Recognition of a helical surface on YrkD by a minibinder

The surface that the binder covered on YrkD, a protein from Bacillales, was almost entirely helical. Alanine, valine, leucine and isoleucine side chains formed a nonpolar patch, bordered by charged and polar groups. All structures and changes in binding described here were computed, not measured.

Target sequence: MADVKNKYEYPQETKNRLKRIEGQVRGVLKMMEEDKDCKDVITQLSAARSAMDRAIGYIVAKNLETCIREAKEEGESAEELINEAVNMIVKSR

Starting binder: SMTIVSLLAEFAQGEATPEEAKEKLRKLLREQIEENEEAFEANPELAEELLSLDEEFNSEVDFEEETDDNREKIIEFLLQLAVYIQEILNQ

Computed backbone of the complex, before any changes:
Amino acid sequence: MADVKNKYEYPQETKNRLKRIEGQVRGVLKMMEEDKDCKDVITQLSAARSAMDRAIGYIVAKNLETCIREAKEEGESAEELINEAVNMIVKSR
Amino acid sequence: SMTIVSLLAEFAQGEATPEEAKEKLRKLLREQIEENEEAFEANPELAEELLSLDEEFNSEVDFEEETDDNREKIIEFLLQLAVYIQEILNQ
């Protein structure tokens, strides 16, 4: 219901990236249930974390593209928006 | 001189084609490495990661097409690269 006030719609490609990550996490849980070696579990979990980092970058990039297009129409600097996006990604890690 | 941020802005605003962005990126990376040799020598793993990102970029992006999907991949890549270079140069 809070999202009713926000008209932002996430593209299917963004959701597909998250669905792939969901499968990776589910796979790690299955490895744990099967008592797989800790090193193998951590390796797979690290891969899921990397996929999450890439998904965050993708989401930020999609939002940035829209903001830059709007800034061009208003004659505003795109470089400031890009620096904010860079900082957002750095802080997420 | 040009930065990754200014290149991304130029491309995202439609002022450069994918092929022009590739050529400018290649020149910019060479200049960054040459101008900051000490930083890259102190962080050889990060320099290797930068080269790996460049290789992935060239293999995944069609620089002769201007489809929306291809454009989005270029923007995503340039943004990730800007983050990475900032981390190498100590922000």

At the start, L79 on the binder's helix 5 lay among target V60, A61, L64, A85, V86 and I89. On the same helix, R71, E72 and E76 formed salt bridges with target E65, K62 and R17, respectively. Helix 1 covered target I68 and I82. Each candidate was made by swapping binder residues in the best design so far.

1. Q13V and E72N together weakened predicted binding. In helix 1, Q13 had touched target I68, K72 and A78, with a backbone hydrogen bond to K72, while binder E72 had paired with target K62. Asparagine could not preserve that charge pairing, but the candidate had no reliable placement on the target, and neither swap could be singled out.

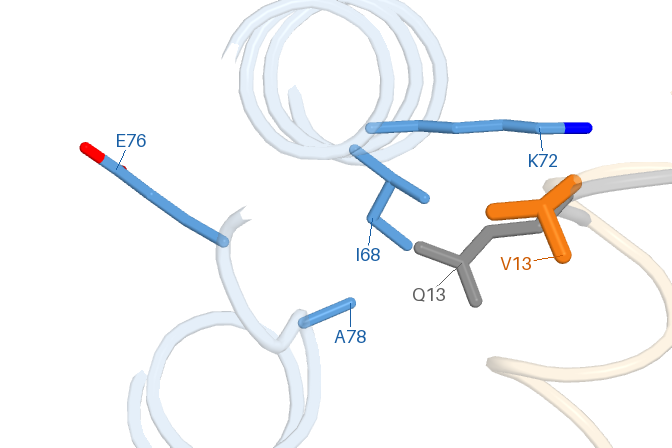
Binder swap Q13V, with the old side chain in gray, the new one in orange, and target I68, K72, E76 and A78 in blue. These views use one predicted model apiece and draw its polar contacts as dashes; a bond that most other predictions lack is treated as absent in the text.

2. A12R with Q91E counted as a loss for predicted binding. Binder A12 had rested against target I68, whereas the terminal Q91 had no lasting contact. A long, charged arginine may have suited that nonpolar neighbor poorly, although the modelled complex was too uncertain to show it.

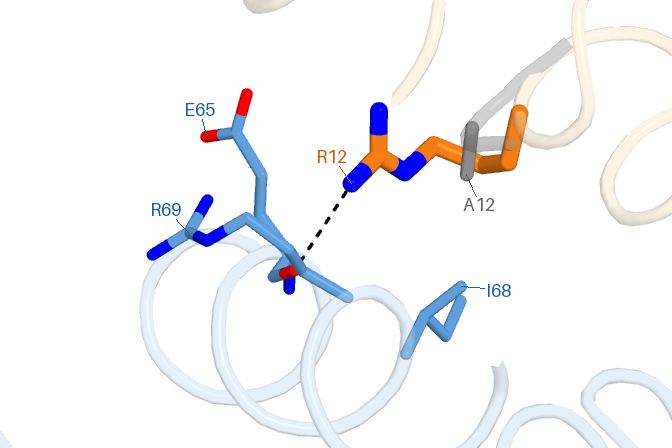
Binder swap A12R beside target E65, I68 and R69.

3. The combination A9E, L79V and Q86M was of interest because it impaired predicted binding. Binder A9 and Q86 had only grazed the target, but L79 had occupied the heart of the nonpolar patch. Valine's shorter reach was a plausible cause, unconfirmed because the swaps came together and yielded no dependable arrangement.

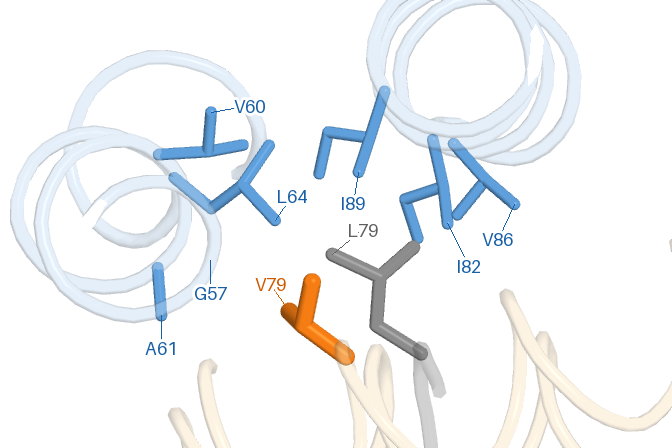
Binder swap L79V among target V60, A61, L64, V86 and I89.

4. Following E76I, the target was expected to be bound about as well as by the starting design. Isoleucine kept the contacts with target Y58 and A61 but gave up the salt bridge to R17, and binder R71 lost its bridge to target E65. Those charge pairs appeared dispensable in this setting. The swap was not kept.

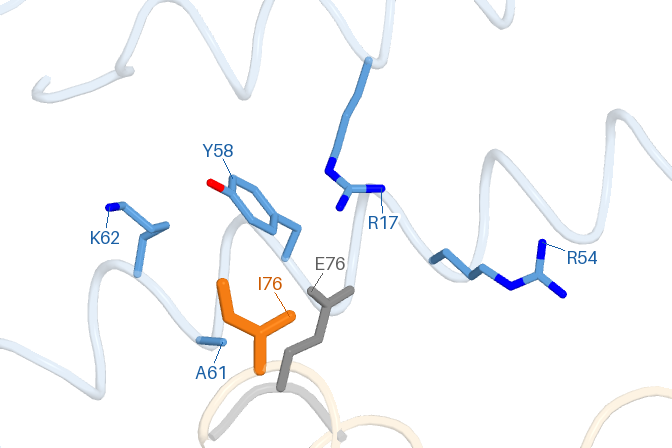
Binder swap E76I near target R17, Y58 and A61.

5. For the candidate with L79K, A82K and V83I, predicted affinity was lower. All three positions lay on helix 5 and had faced target V86, with L79 and V83 also meeting target I89. Burying lysine among hydrocarbon groups is generally costly and may have been so here, but the new contacts could not be established.

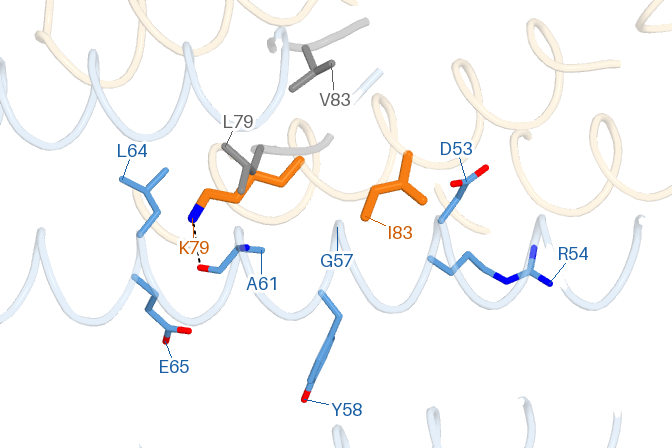
Binder swaps L79K and V83I with target R54, G57, Y58, A61 and L64.

6. The E87R candidate looked, in the prediction, like a poorer binder than the starting design. Near the end of helix 5, E87 had only brushed target V90 and R93. Repulsion between the new arginine and target R93 was conceivable, but such faint contacts and an unsettled complex left the result unexplained.

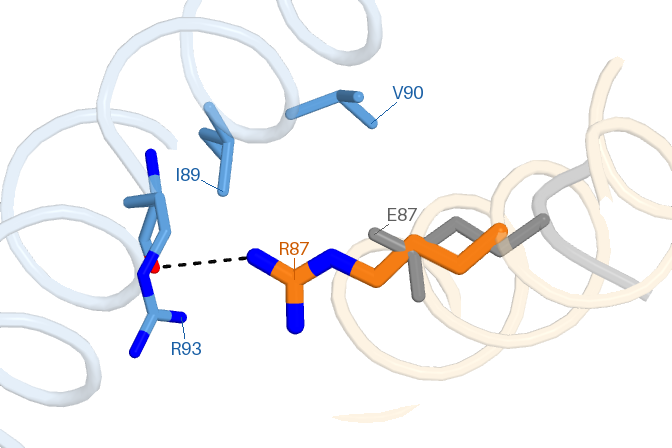
Binder swap E87R near target I89, V90 and R93.

7. A9H, D69R and L79W together weakened computed binding. Binder D69 had sat near the like charge of target E13, so reversing it might have helped, whereas tryptophan may have been too bulky for the site that held binder L79. No trustworthy geometry emerged to separate these effects from that of the histidine in helix 1.

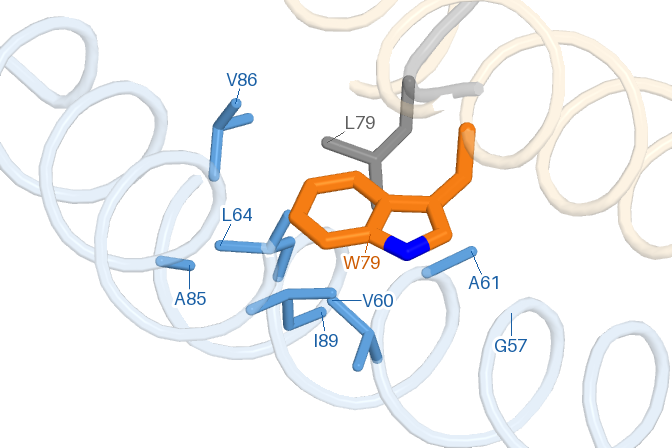
Binder swap L79W among target V60, A61, L64, A85, V86 and I89.

8. I75L with Q86K counted as neutral for predicted binding. On helix 5, L75 lay against target E65 as isoleucine had, and K86 turned glancing contacts into packing with target V86 and a hydrogen bond to N87. Binder L79, however, lost touch with target L64 and A85, perhaps offsetting the gain. The starting design remained the best so far.

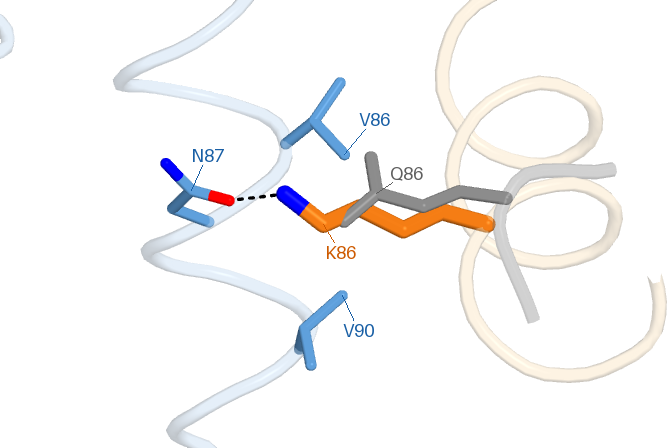
Binder swap Q86K beside target V86, N87 and V90.

9. E72V was of interest because it greatly improved predicted binding. The glutamate had bridged to target K62 but also lay near the like-charged E65. Valine gave up the bridge and settled against target Y58, A61 and K62. Along helix 5, D69 gained a hydrogen bond to target Y58, I75 reached target A61, and E76 reached target G57, although binder Q13 drew away from target K72. A compact nonpolar group apparently seated the helix better than a charge caught between attraction and repulsion. This became the best design so far.

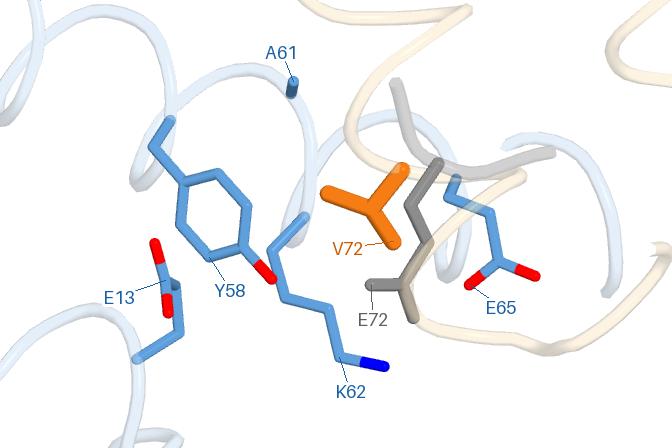
Binder swap E72V with target Y58, A61, K62 and E65.

10. Following L8G, the target was expected to be bound less well than by the E72V design. The leucine in helix 1 had leaned on target I82, which glycine scarcely reached, and binder L79 also lost target V60 and V86. Removing the side chain probably left a gap, and glycine may have loosened the helix.

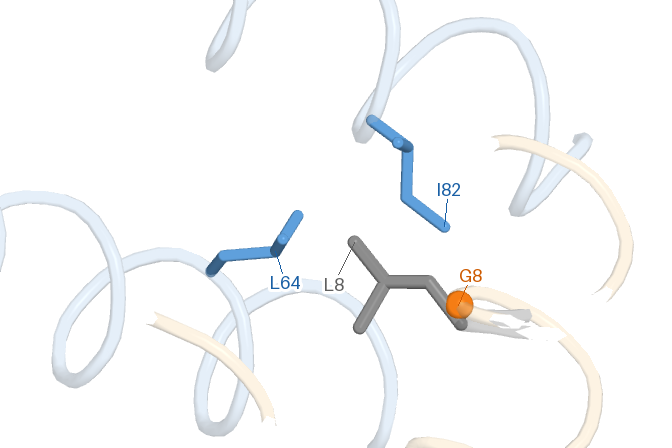
Binder swap L8G near target L64 and I82.

11. For the candidate with A12G, V72N and E76D, predicted affinity was far lower. Binder G12 hardly met target I68, and N72 only skimmed target K62 and E65. The shorter D76 still touched target Y58 and A61 but lost G57 and the bridge to R17. The hydrogen bond from binder D69 to target Y58 also disappeared. Undoing the valine's packing probably contributed, though its share was not isolated.

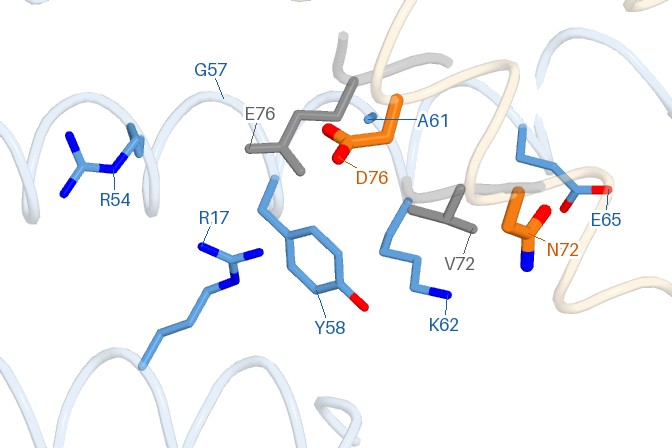
Binder swaps E76D and V72N with target R17, Y58, A61, K62 and E65.

12. The candidate with V83A and Y84Q looked, in the prediction, like a better binder and was carried forward. On helix 5, A83 kept target I89 but released V86, while Q84 hydrogen-bonded to target R93, where tyrosine had found no regular partner. Binder Q86 gained a hydrogen bond to target N87, and binder E87 settled against target V90. The smaller residue, the new polar bond or both may have drawn this end of the helix closer.

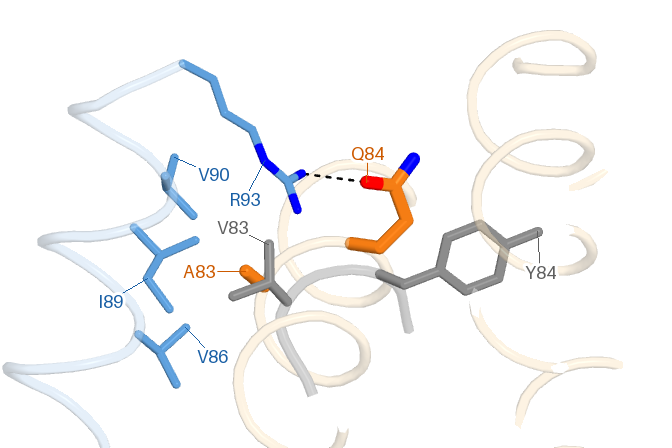
Binder swaps V83A and Y84Q beside target V86, I89, V90 and R93.

13. V5R, A12L and E56Q together strengthened predicted binding, and all were kept. In helix 1, V5 had touched target E79 and I82, whereas arginine lay along I82 and V86 and hydrogen-bonded to N83. Binder L12 extended alanine's contact with target I68 to L64, E65 and I82. In helix 4, Q56 replaced a salt bridge to target R54 with a hydrogen bond. Fuller coverage of the nonpolar patch was a likely benefit, but no swap could be credited alone.

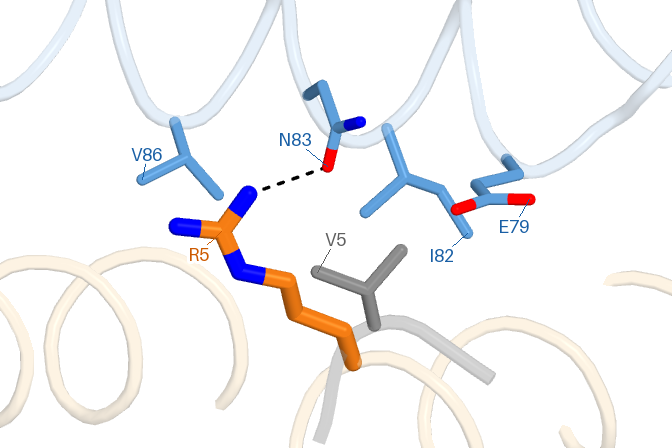
Binder swap V5R with target E79, I82, N83 and V86.

14. Q86K on its own counted as neutral for predicted binding and was not adopted. In this comparison, glutamine and lysine alike made only passing contact with target V86, N87 and V90. The position seemed to lie on the rim, where either long polar side chain could be accommodated.

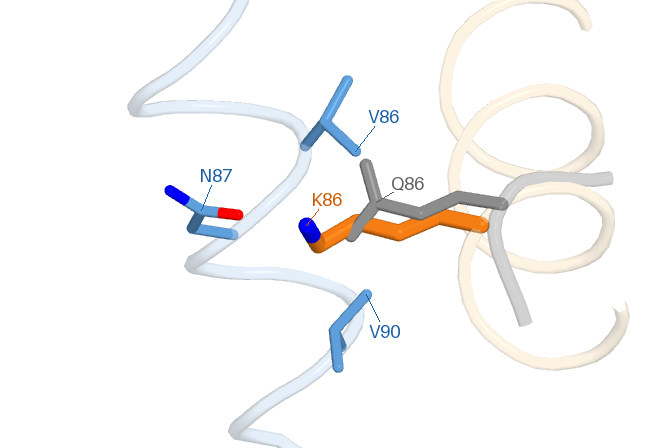
Binder swap Q86K near target V86, N87 and V90.

15. Q56W was of interest because it impaired computed binding. Tryptophan lay against target R54 in place of glutamine's hydrogen bond. That arginine also lost its salt bridges with binder E60 and E76 and its contact with binder F77. The large ring appeared to disrupt a network worth more than the packing it supplied, so Q56 stayed.

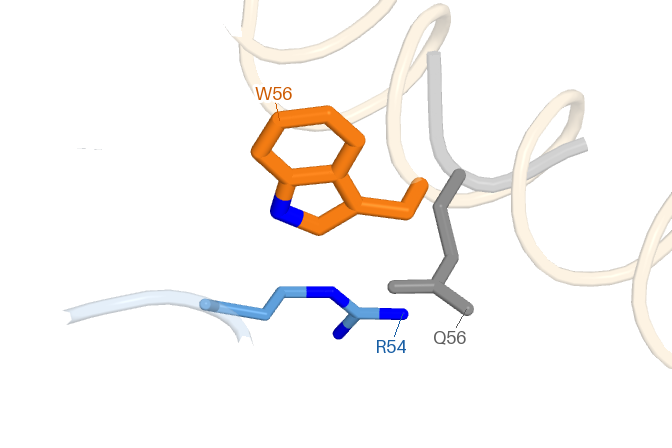
Binder swap Q56W beside target R54.

16. Following Q13D, the target was expected to be bound about as well as by the best design so far. Binder Q13 by now only grazed target K72 and A78, and aspartate formed a salt bridge with that lysine. Exposed ion pairs compete with water, which may explain why this one added so little. Glutamine was retained.

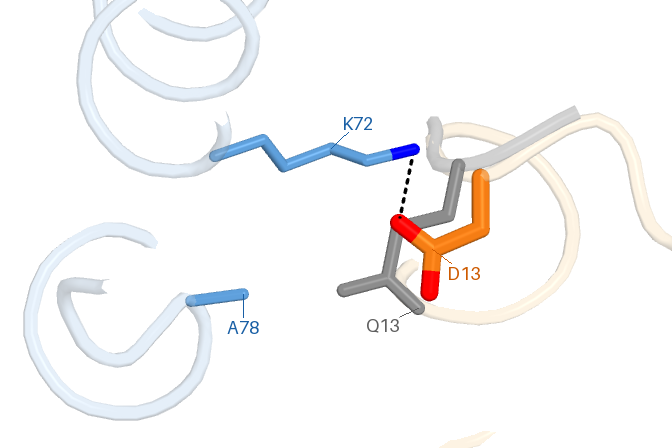
Binder swap Q13D near target K72 and A78.

17. For the Q80L candidate, predicted affinity was higher, making it the best design so far. The glutamine on helix 5 had hovered near target D53, R54, G57 and R93, whereas leucine fitted against G57 and I89. Its neighbor L79 gained target I89 and lost V86. Since glycine has no side chain, target G57 probably offered a shallow hollow that leucine could fill.

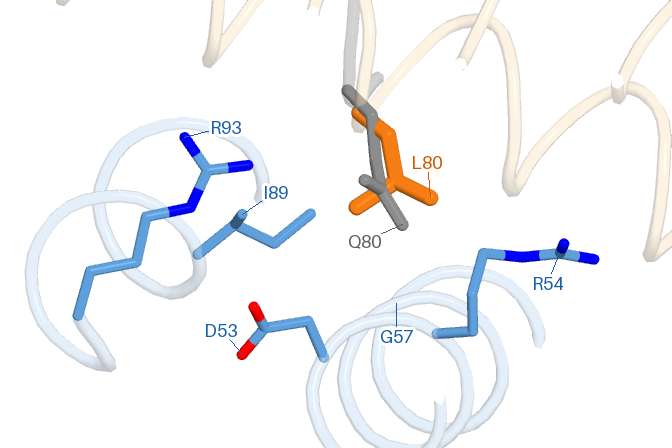
Binder swap Q80L with target D53, R54, G57, I89 and R93.

18. The candidate with L8I and Q86K looked neither better nor worse in predicted binding and was set aside. Isoleucine preserved the contact with target I82, and lysine hydrogen-bonded to target N87 as glutamine did in this comparison. Binder L80 and A82 gained target R54 and V86, respectively, while binder I75 lost target E65. Each replacement seemed to do its predecessor's job.

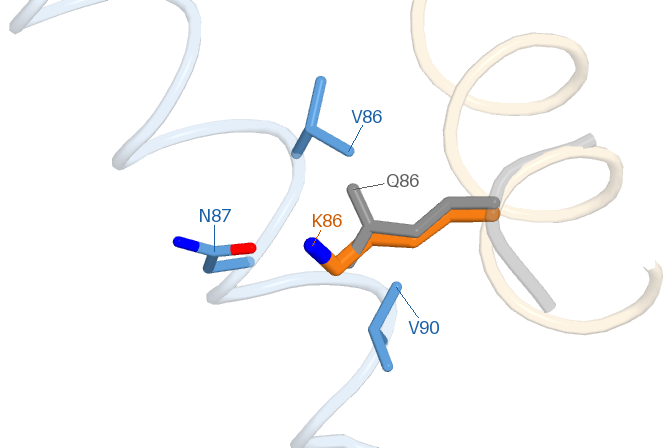
Binder swap Q86K with target V86, N87 and V90.

19. E87M and Q91N together left predicted binding essentially as it was, and neither was kept. Methionine retained glutamate's contact with target V90 and added R93, while the binder's terminal residue still had no consistent partner. Extra contact at this edge apparently counted for little.

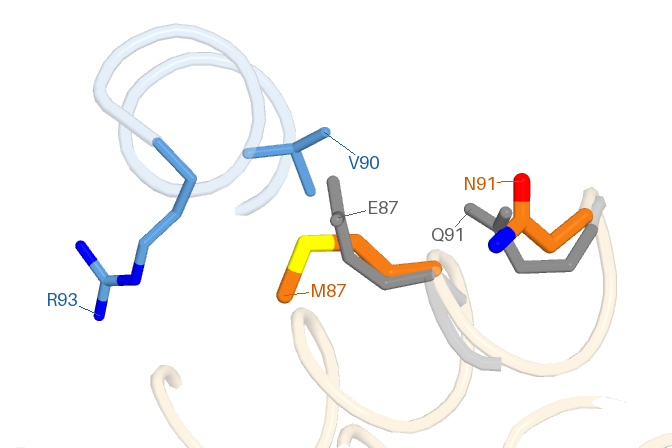
Binder swaps E87M and Q91N with target V90 and R93.

The best design overall was candidate 17, which carried V5R, A12L, E56Q, E72V, Q80L, V83A and Y84Q. It was predicted to bind far better than the starting design, and its interface was modelled with confidence.

Final binder: SMTIRSLLAEFLQGEATPEEAKEKLRKLLREQIEENEEAFEANPELAEELLSLDEQFNSEVDFEEETDDNRVKIIEFLLLLAAQIQEILNQ

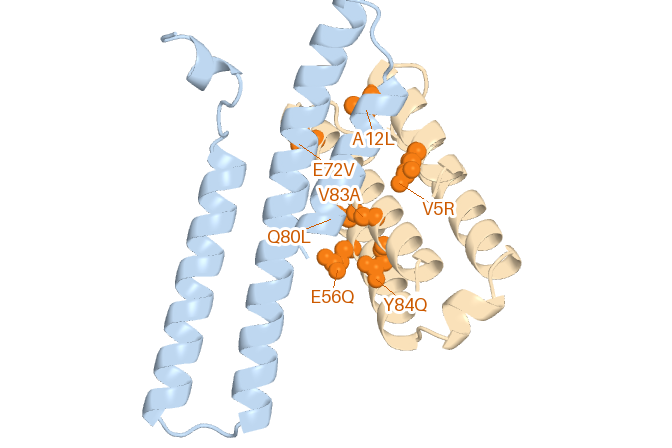
The whole final complex, with the target in pale blue, the binder in pale orange, and side chains that differ from the start as orange spheres.

The predictions favored a closely fitted nonpolar face on binder helix 5. The clearest evidence came from single swaps: valine at 72 against target Y58, A61 and K62, and leucine at 80 against target G57 and I89. Binder L79 occupied the central patch, and every candidate that replaced it fared worse, though always with other swaps present. Helix 1 needed a substantial aliphatic side chain at 8, leucine or isoleucine, against target I82. Binder R5, L12 and A83 also covered nonpolar surface, but were favored only as parts of combinations.

Around this core, the favored design offered polar partners: Q56, E60 and E76 for target R54, D69 for target Y58, and Q84 for target R93. Added contacts at binder positions 13, 86 and 87 brought no clear predicted gain. The predictions argued against glycine at 8, tryptophan at 56 and arginine at 87 and, less directly, against asparagine at 72, glycine or arginine at 12, and a smaller, charged or much bulkier replacement for leucine at 79.